# Mutating a minibinder against a Sphingomonas STAS/SEC14 domain protein

The target was a STAS/SEC14 domain-containing protein from Sphingomonas, possibly a single domain of a longer chain. Its binding site comprised an exposed strand near the N-terminus, the helix beside it and the adjoining loops.

Target sequence: MFEEPGFTFGYDADGGILTITLVGLWTMQTVAAYAAATEELRGTAPPGATSDRTLVDLRRAHLHVRDVAAALSTFHERHAAQTRRTAVVVGSALGAIQARRISPARETRSFADIAAARAWLIAPGGADTDG

Starting binder, 67 residues: METERIYERGDARAVIIETDNSVHVRVRQGGIPAELIFSTSKPNPAAREAAQRAWIRILYRVFLGIR

Predicted starting complex, target first:
């Protein structure tokens, strides 16, 4: 039993973080809407709202259908060059594996705790963990 | 002060709720719910207007099919 498949774009201008929340068992129709919305957002971002700091909350997302995962992986790789930091929040070890399959190979770091993800995004540099 | 606008077109329905410091779009189209949310801690007219343009453009082009 899954929530309805969908997504939320949230921007708190004071924090400077674009939060993307993905929910439910996605289909290719969901991917198409998400991709189109992301492209429009890039063209019309609010003042101060850059894509430099993005938090993706995947705790309620089920993205494992093969063509969905492949499409998201390709789409996010295109976006990796335009985003300096992406923090991904997952709710389980299986969720972490799912997130890795759809995330670009670089500039993405996974967290179990949304507060830790936000702290990492705000920190100077924003590099991956040395340890 | 809060304003509300409702848009319907084909199988899409959207609600836009605005205050001095926030813009919240909730839309459902073809079974896909989406939300577009912008907020500040204090009123910021320039940022709010930019977010309104961005959110409404996404609503129209992506969800309502308006060019």
């Amino acid at each position: 039993m899954f929530e309805e498949p969908g997504f939320t774009f949230g921007y708190d201008a004071d924090g400077g973080i674009l939060t993307i929340t993905l929910v439910g068992l996605w289909t290719m129709q969901t991917v198409a809407a998400y991709a189109a919305a992301t492209e429009e957002l890039r063209g019309t971002a609010p003042p101060g709202a850059t894509s430099d700091r993005t938090l993706v909350d995947l705790r309620r997302a089920h993205l494992h259908v093969r063509d969905v995962a492949a499409a998201l992986s390709t789409f996010h790789e295109r976006h990796a060059a335009q985003t300096r930091r992406t923090a991904v929040v997952v709710g389980s070890a299986l969720g972490a594996i799912q997130a890795r399959r759809i995330s670009p190979a670089r500039e993405t770091r996974s967290f179990a705790d949304i507060a830790a993800a936000r702290a990492w995004l705000i920190a100077p540099g924003g590099a991956d963990t040395d340890g | 002060m809060e304003t509300e606008r409702i848009y319907e077109r084909g199988d899409a329905r959207a609600v836009i709720i605005e205050t001095d410091n926030s813009v919240h779009v909730r839309v459902r189209q073809g079974g896909i719910p989406a939300e577009l949310i912008f907020s500040t801690s204090k009123p910021n007219p320039a940022a709010r207007e930019a977010a309104q343009r961005a959110w409404i453009r996404i609503l129209y082009r992506v969800f309502l099919g308006i060019r």

All structures and outcomes here were computed, and none was confirmed by experiment.

In the starting model, the binder's fourth strand, from Ile32 to Ser39, paired with the target strand through backbone hydrogen bonds to Phe7, Phe9, Tyr11 and Ala13. The binder's helix lay across target residues from Ala36 to Pro47. Each mutation was made on the best design so far, the incumbent, and judged against it.

## 1. E35H

With E35H, the design ranked worse. Binder Glu35, on the pairing strand, had packed against target Thr8 and hydrogen-bonded to it. Histidine kept the packing and the backbone bonds to target Phe7 and Phe9, but lost the bond to Thr8, perhaps because its rigid ring was poorly placed. Binder Gly30 also lost its backbone bond to target Gln29.

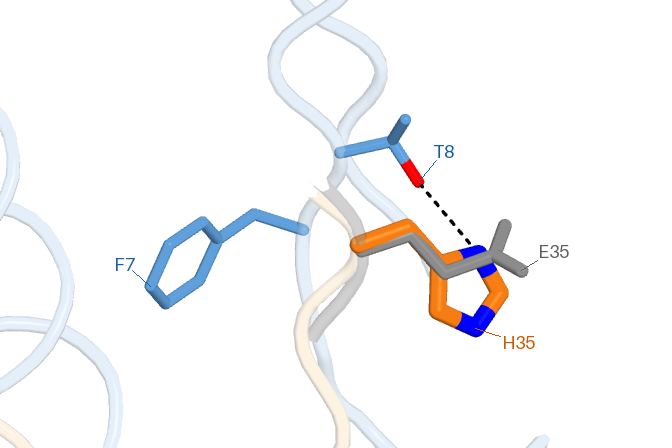
E35H beside target Phe7 and Thr8, with the old side chain in gray, the new one in orange and target residues in blue. Throughout, dashed lines are the polar contacts of just the one model drawn; a bond that most other predictions lack is treated as absent in the text.

## 2. I32G

I32G proved far inferior by the score. Ile32 had rested against target Gln29 at the start of the binder's pairing strand, and the glycine variant could not be placed reliably. Removing the side chain and loosening the backbone may have unsettled this end of the strand.

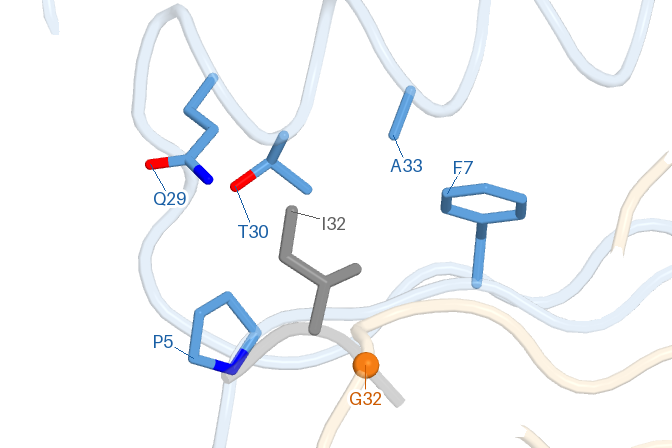
I32G with target Pro5, Phe7, Gln29, Thr30 and Ala33.

## 3. A51I

A51I was predicted to destabilize the complex severely. Ala51, in the binder's helix, had sat against target Pro46, whereas isoleucine only grazed target Ala49. Binder Thr40 gained a hydrogen bond to target Asp14, but the helix lost contacts with target Ala37 and Pro47 and its Arg57 salt bridge to target Glu40. The branched side chain probably pushed the surfaces apart.

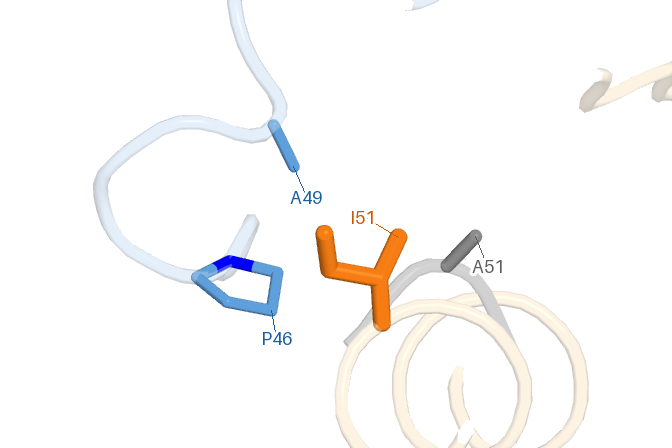
A51I near target Pro46 and Ala49.

## 4. R28Q

The modelled interaction got weaker with R28Q. Arg28, on the binder's third strand, had formed a salt bridge with target Glu4, which the shorter, neutral glutamine hardly reached. The bond from binder Gly30 to target Gln29 disappeared too. Losing the charge pair was the likeliest cause.

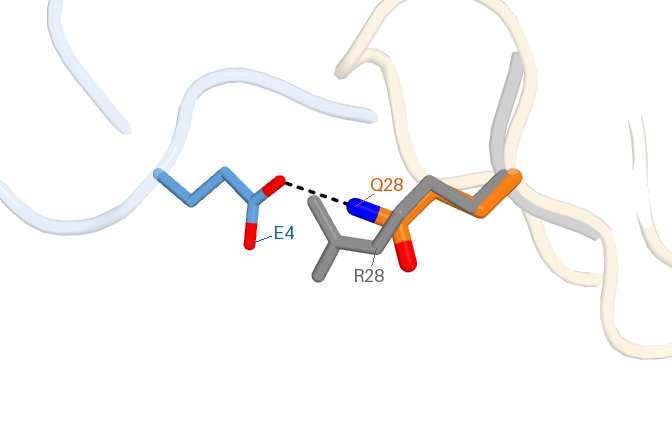
R28Q opposite target Glu4.

## 5. E35V

E35V ranked below the incumbent. Valine generally suits strands, and it preserved both the backbone pairing and the packing on target Thr8. Its hydrocarbon side chain could not hydrogen-bond to that threonine, however, suggesting that strand preference alone was not enough here.

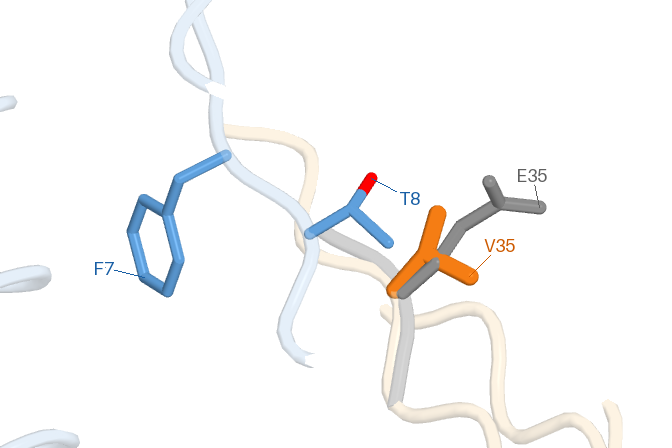
E35V alongside target Phe7 and Thr8.

## 6. I32M

I32M was predicted to strengthen binding and became the incumbent. Where isoleucine had touched target Gln29, methionine lay against Thr30 and Ala33, farther along the target helix. Binder Val62 also reached target Ala33. The longer, flexible side chain seemed to fit this patch well enough to outweigh lost contacts with target Pro5, Gln29 and Pro47.

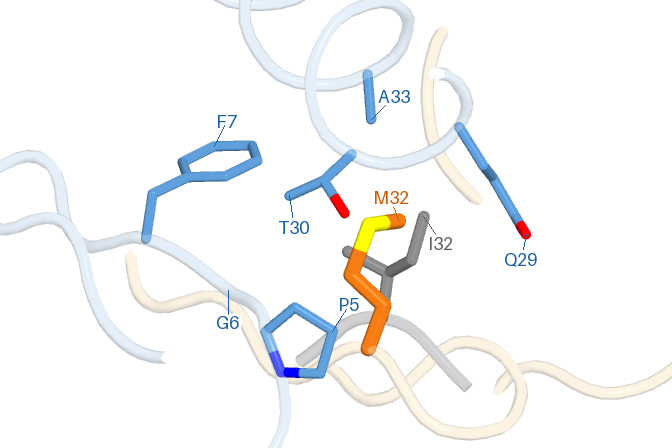
I32M among target Pro5, Gly6, Phe7, Gln29, Thr30 and Ala33.

## 7. T40A

The design ranked far worse with T40A. Binder Thr40, in the loop after the pairing strand, had only brushed target Ala13 and Asp14, yet alanine left the complex without a dependable model. Such light contacts did not explain the loss, though threonine may have helped shape the loop.

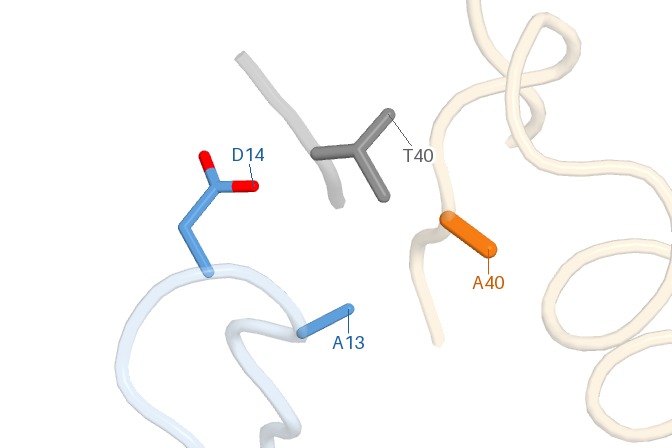
T40A, overlaid on the earlier design's pose, near target Ala13 and Asp14.

## 8. I58K

I58K was predicted to weaken binding sharply. Ile58, in the binder's helix, had nestled against target Ala37 and Leu41. No convincing arrangement emerged for the lysine variant, plausibly because it put a charge on a hydrophobic patch, even with target Glu40 nearby.

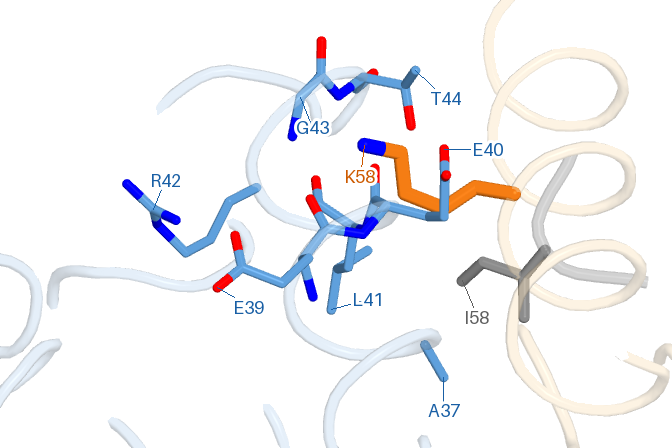
I58K, overlaid on the earlier design's pose, facing target Ala37 and Glu39 through Thr44.

## 9. P33R

P33R left the ranking essentially unchanged. Binder Pro33 had touched target Glu4 and Gly6 and made a backbone bond to Phe7. Arginine lost the Gly6 contact but, having the backbone NH that proline lacks, added a bond to target Pro5. It also approached the like-charged target Arg60. With no net gain, proline stayed.

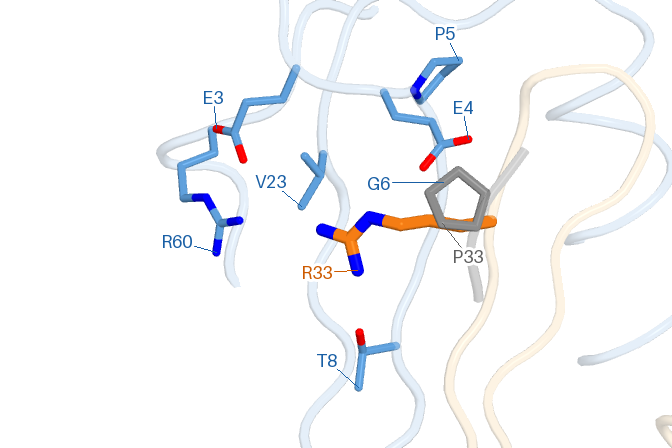
P33R with target Glu3, Glu4, Pro5, Gly6, Thr8, Val23 and Arg60.

## 10. A34F

A34F made the modelled interaction much weaker. Binder Ala34, on the pairing strand, had touched target Phe7, and phenylalanine reached Phe9 and Ala37 as well. Binder Val62 lost target Ala33 and picked up Glu40, while contacts with target Thr8 and Pro47 reappeared. Despite the added contacts, the ring was probably too bulky for the space between the target's strand and helix.

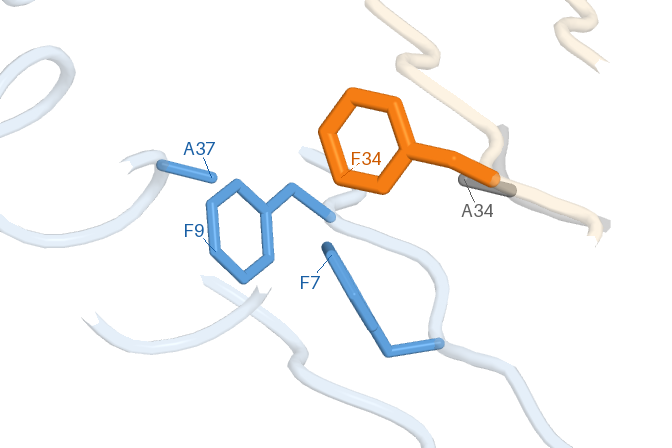
A34F against target Phe7, Phe9 and Ala37.

## 11. E35M

By the score, E35M was greatly inferior. In the incumbent, binder Glu35 still paired with the target backbone and packed on Thr8, though without its earlier hydrogen bond to that residue. The methionine variant's placement was uncertain. A hydrophobic side chain may have been unsuitable here, but the contacts did not account for so large a drop.

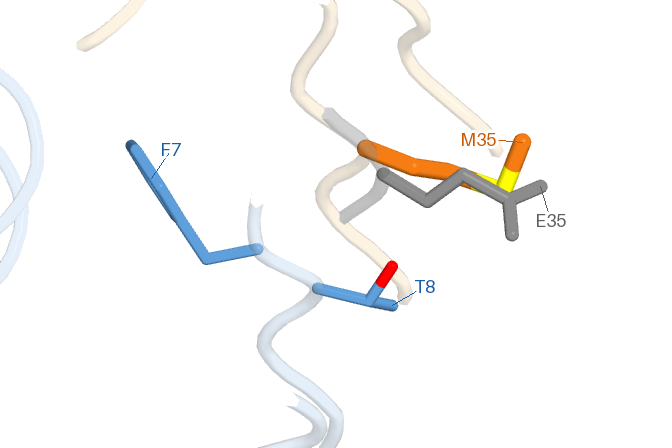
E35M next to target Phe7 and Thr8.

## 12. A34V

A34V was predicted to stabilize the complex, and it joined Met32 in the new incumbent. Like alanine, valine packed on target Phe7. Around it, binder Phe63 moved from target Phe7 to Ala33, and the contacts of binder Pro33 with target Gly6 and binder Val62 with target Ala37 lapsed. A compact, strand-favoring side chain apparently filled a space too tight for phenylalanine.

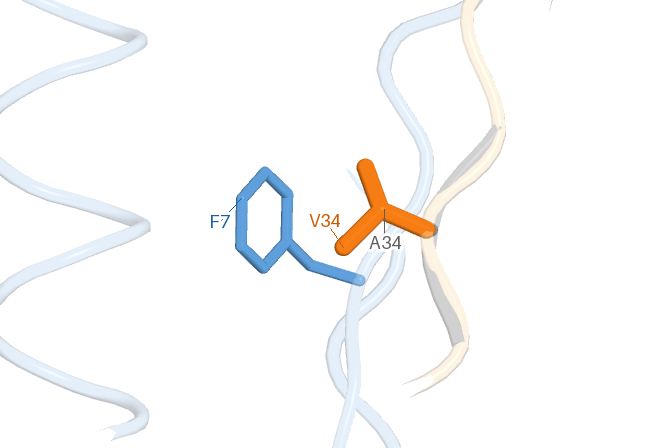
A34V against target Phe7.

## 13. P33R

P33R, now in the Met32 and Val34 background, ranked about level with the incumbent. Arginine kept proline's contacts with target Glu4 and Phe7 and again added a backbone bond to Pro5. This time it had no close approach to target Arg60, so repulsion alone was unlikely to explain the earlier lack of gain. Proline was retained.

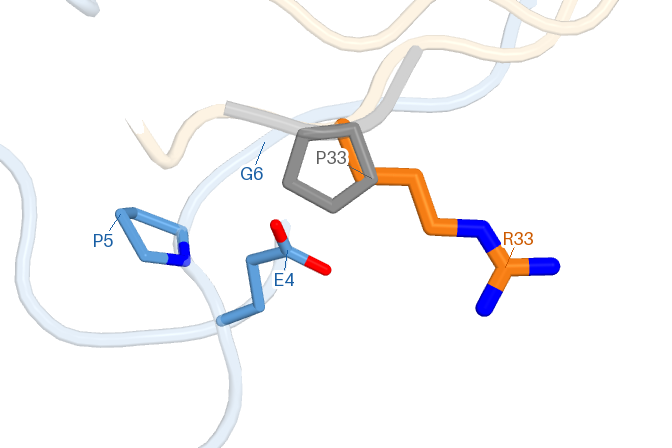
P33R beside target Glu4, Pro5 and Gly6.

## 14. F38Y

F38Y made little difference to predicted binding and was not kept. Both rings at this position on the binder's pairing strand lay against target Tyr11 and Ala13, and the hydroxyl found no new partner. Elsewhere, binder Thr40 bonded to target Asp14 and binder Ala54 touched target Thr44, while binder Ala50 left target Pro46.

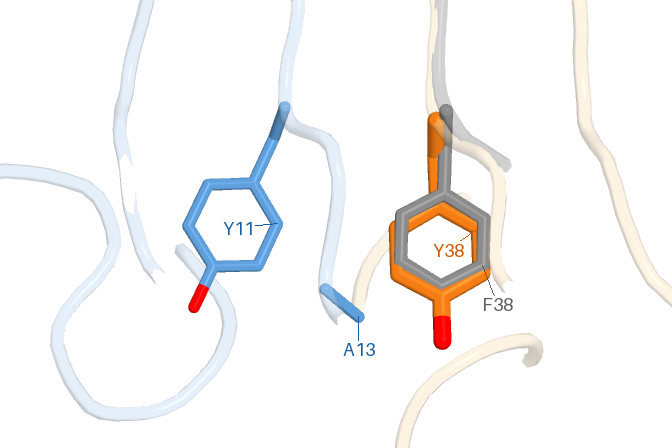
F38Y with target Tyr11 and Ala13.

## 15. S39H

The modelled interaction held steady with S39H. Binder Ser39 ended the pairing strand with backbone bonds to target Tyr11 and Ala13, and histidine made the same bonds. The backbone evidently did the work here, and serine remained.

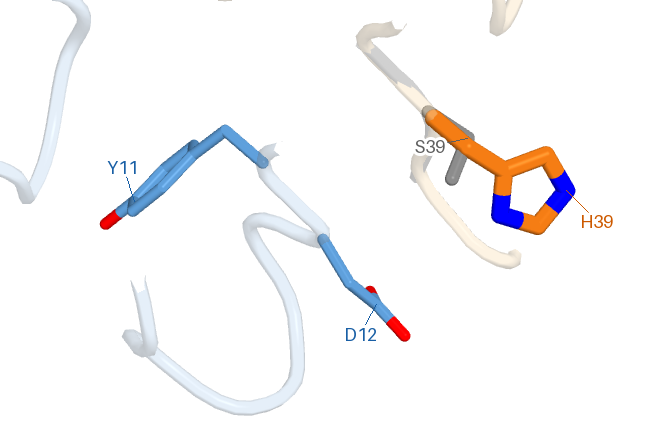
S39H near target Tyr11 and Asp12.

## 16. E35N

E35N scored on a par with the incumbent, so binder Glu35 stayed. Asparagine preserved the backbone pairing and the packing on target Thr8, and restored a hydrogen bond to it. A negative charge therefore seemed unnecessary, and the bond itself brought no clear gain. Polar side chains without a ring had fared best here, although the comparisons spanned different incumbents.

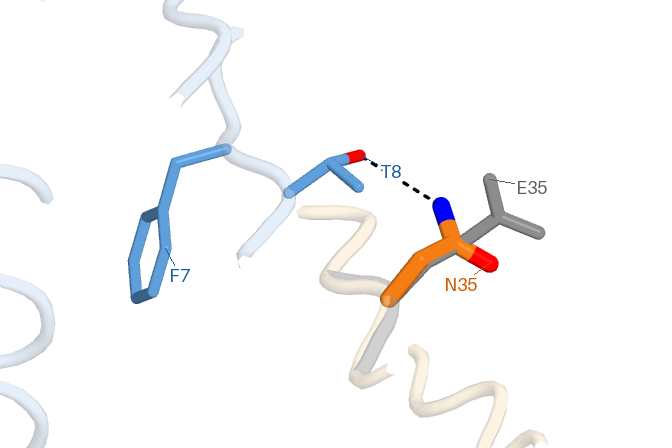
E35N alongside target Phe7 and Thr8.

## 17. A54I

A54I had no appreciable effect on the complex's predicted stability and was dropped. Ala54, in the binder's helix, had touched target Pro46, and isoleucine extended to Leu41 and Thr44 too. Binder Ile58 gained target Glu40, while binder Ala50 lost target Pro46. There appeared to be more room here than at binder position 51, but filling it earned nothing.

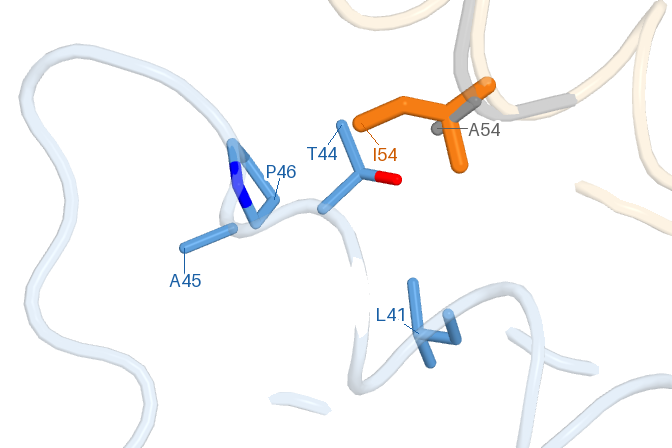
A54I facing target Leu41, Thr44, Ala45 and Pro46.

## 18. M32E

M32E ranked far below the incumbent. Binder Met32 had covered target Thr30 and Ala33, whereas the glutamate variant yielded no trustworthy complex. Although similar in length, glutamate would have brought a carboxylate to an uncharged patch, probably at a high cost in lost hydration.

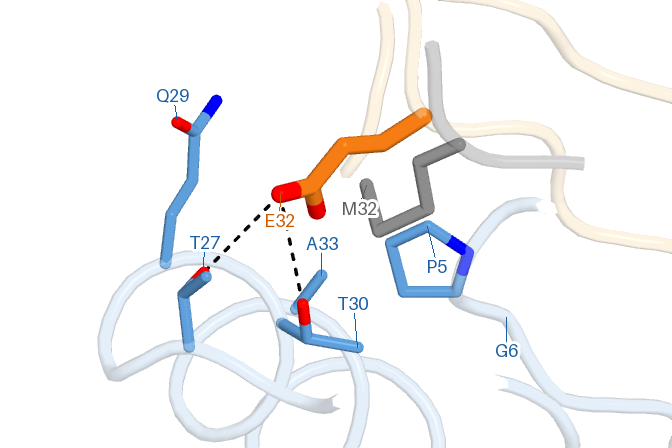
M32E with target Pro5, Gly6, Thr27, Gln29, Thr30 and Ala33.

## 19. M32Y

With M32Y, predicted binding weakened substantially. Tyrosine kept methionine's contact with target Ala33 but exchanged Thr30 for Pro5 and Gln29. Binder Phe63 lost target Ala33, while binder Ile58 gained target Glu40. The broad, rigid ring likely could not settle where methionine had.

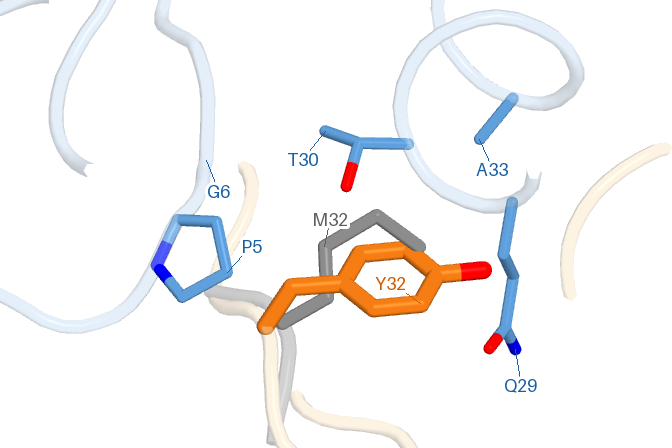
M32Y among target Pro5, Gly6, Gln29, Thr30 and Ala33.

## The best design

The best design carried I32M and A34V. It ranked far better than the starting binder, and its interface was predicted with confidence.

Final sequence: METERIYERGDARAVIIETDNSVHVRVRQGGMPVELIFSTSKPNPAAREAAQRAWIRILYRVFLGIR

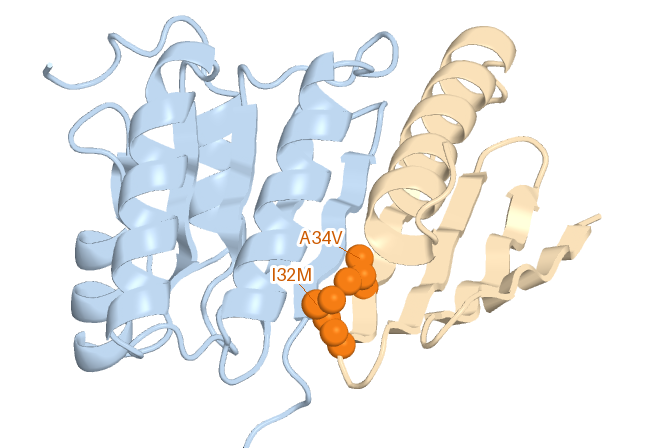
The whole final complex, with the target in pale blue, the binder in pale orange and the side chains changed from the start as orange spheres.

## What this target wants from a binder

The predictions favored a binder strand paired with the backbone of target Phe7, Phe9, Tyr11 and Ala13, carrying hydrophobic side chains of the right size. Binder position 32 did best with flexible methionine against target Thr30 and Ala33, and poorly with glycine, glutamate or tyrosine. Position 34 preferred compact valine against target Phe7 and could not accommodate phenylalanine. Position 35, beside target Thr8, suited glutamate or asparagine over histidine, valine or methionine. Binder positions 33, 38 and 39 tolerated the replacements tried.

On the binder's helix, the models favored small Ala51 against target Pro46 and hydrophobic Ile58 against target Ala37 and Leu41, while position 54 accepted alanine or isoleucine. At the edges, they favored keeping binder Arg28 opposite target Glu4, along with binder Thr40 despite its slight contact. Binder Arg57 and Arg61 formed salt bridges with target Glu40, and binder Ser41 bonded to target Asp14, but none of these was mutated.

The predictions argued against charges on the nonpolar patches, bulk in the tight spaces and the assumption that more contacts make a better design.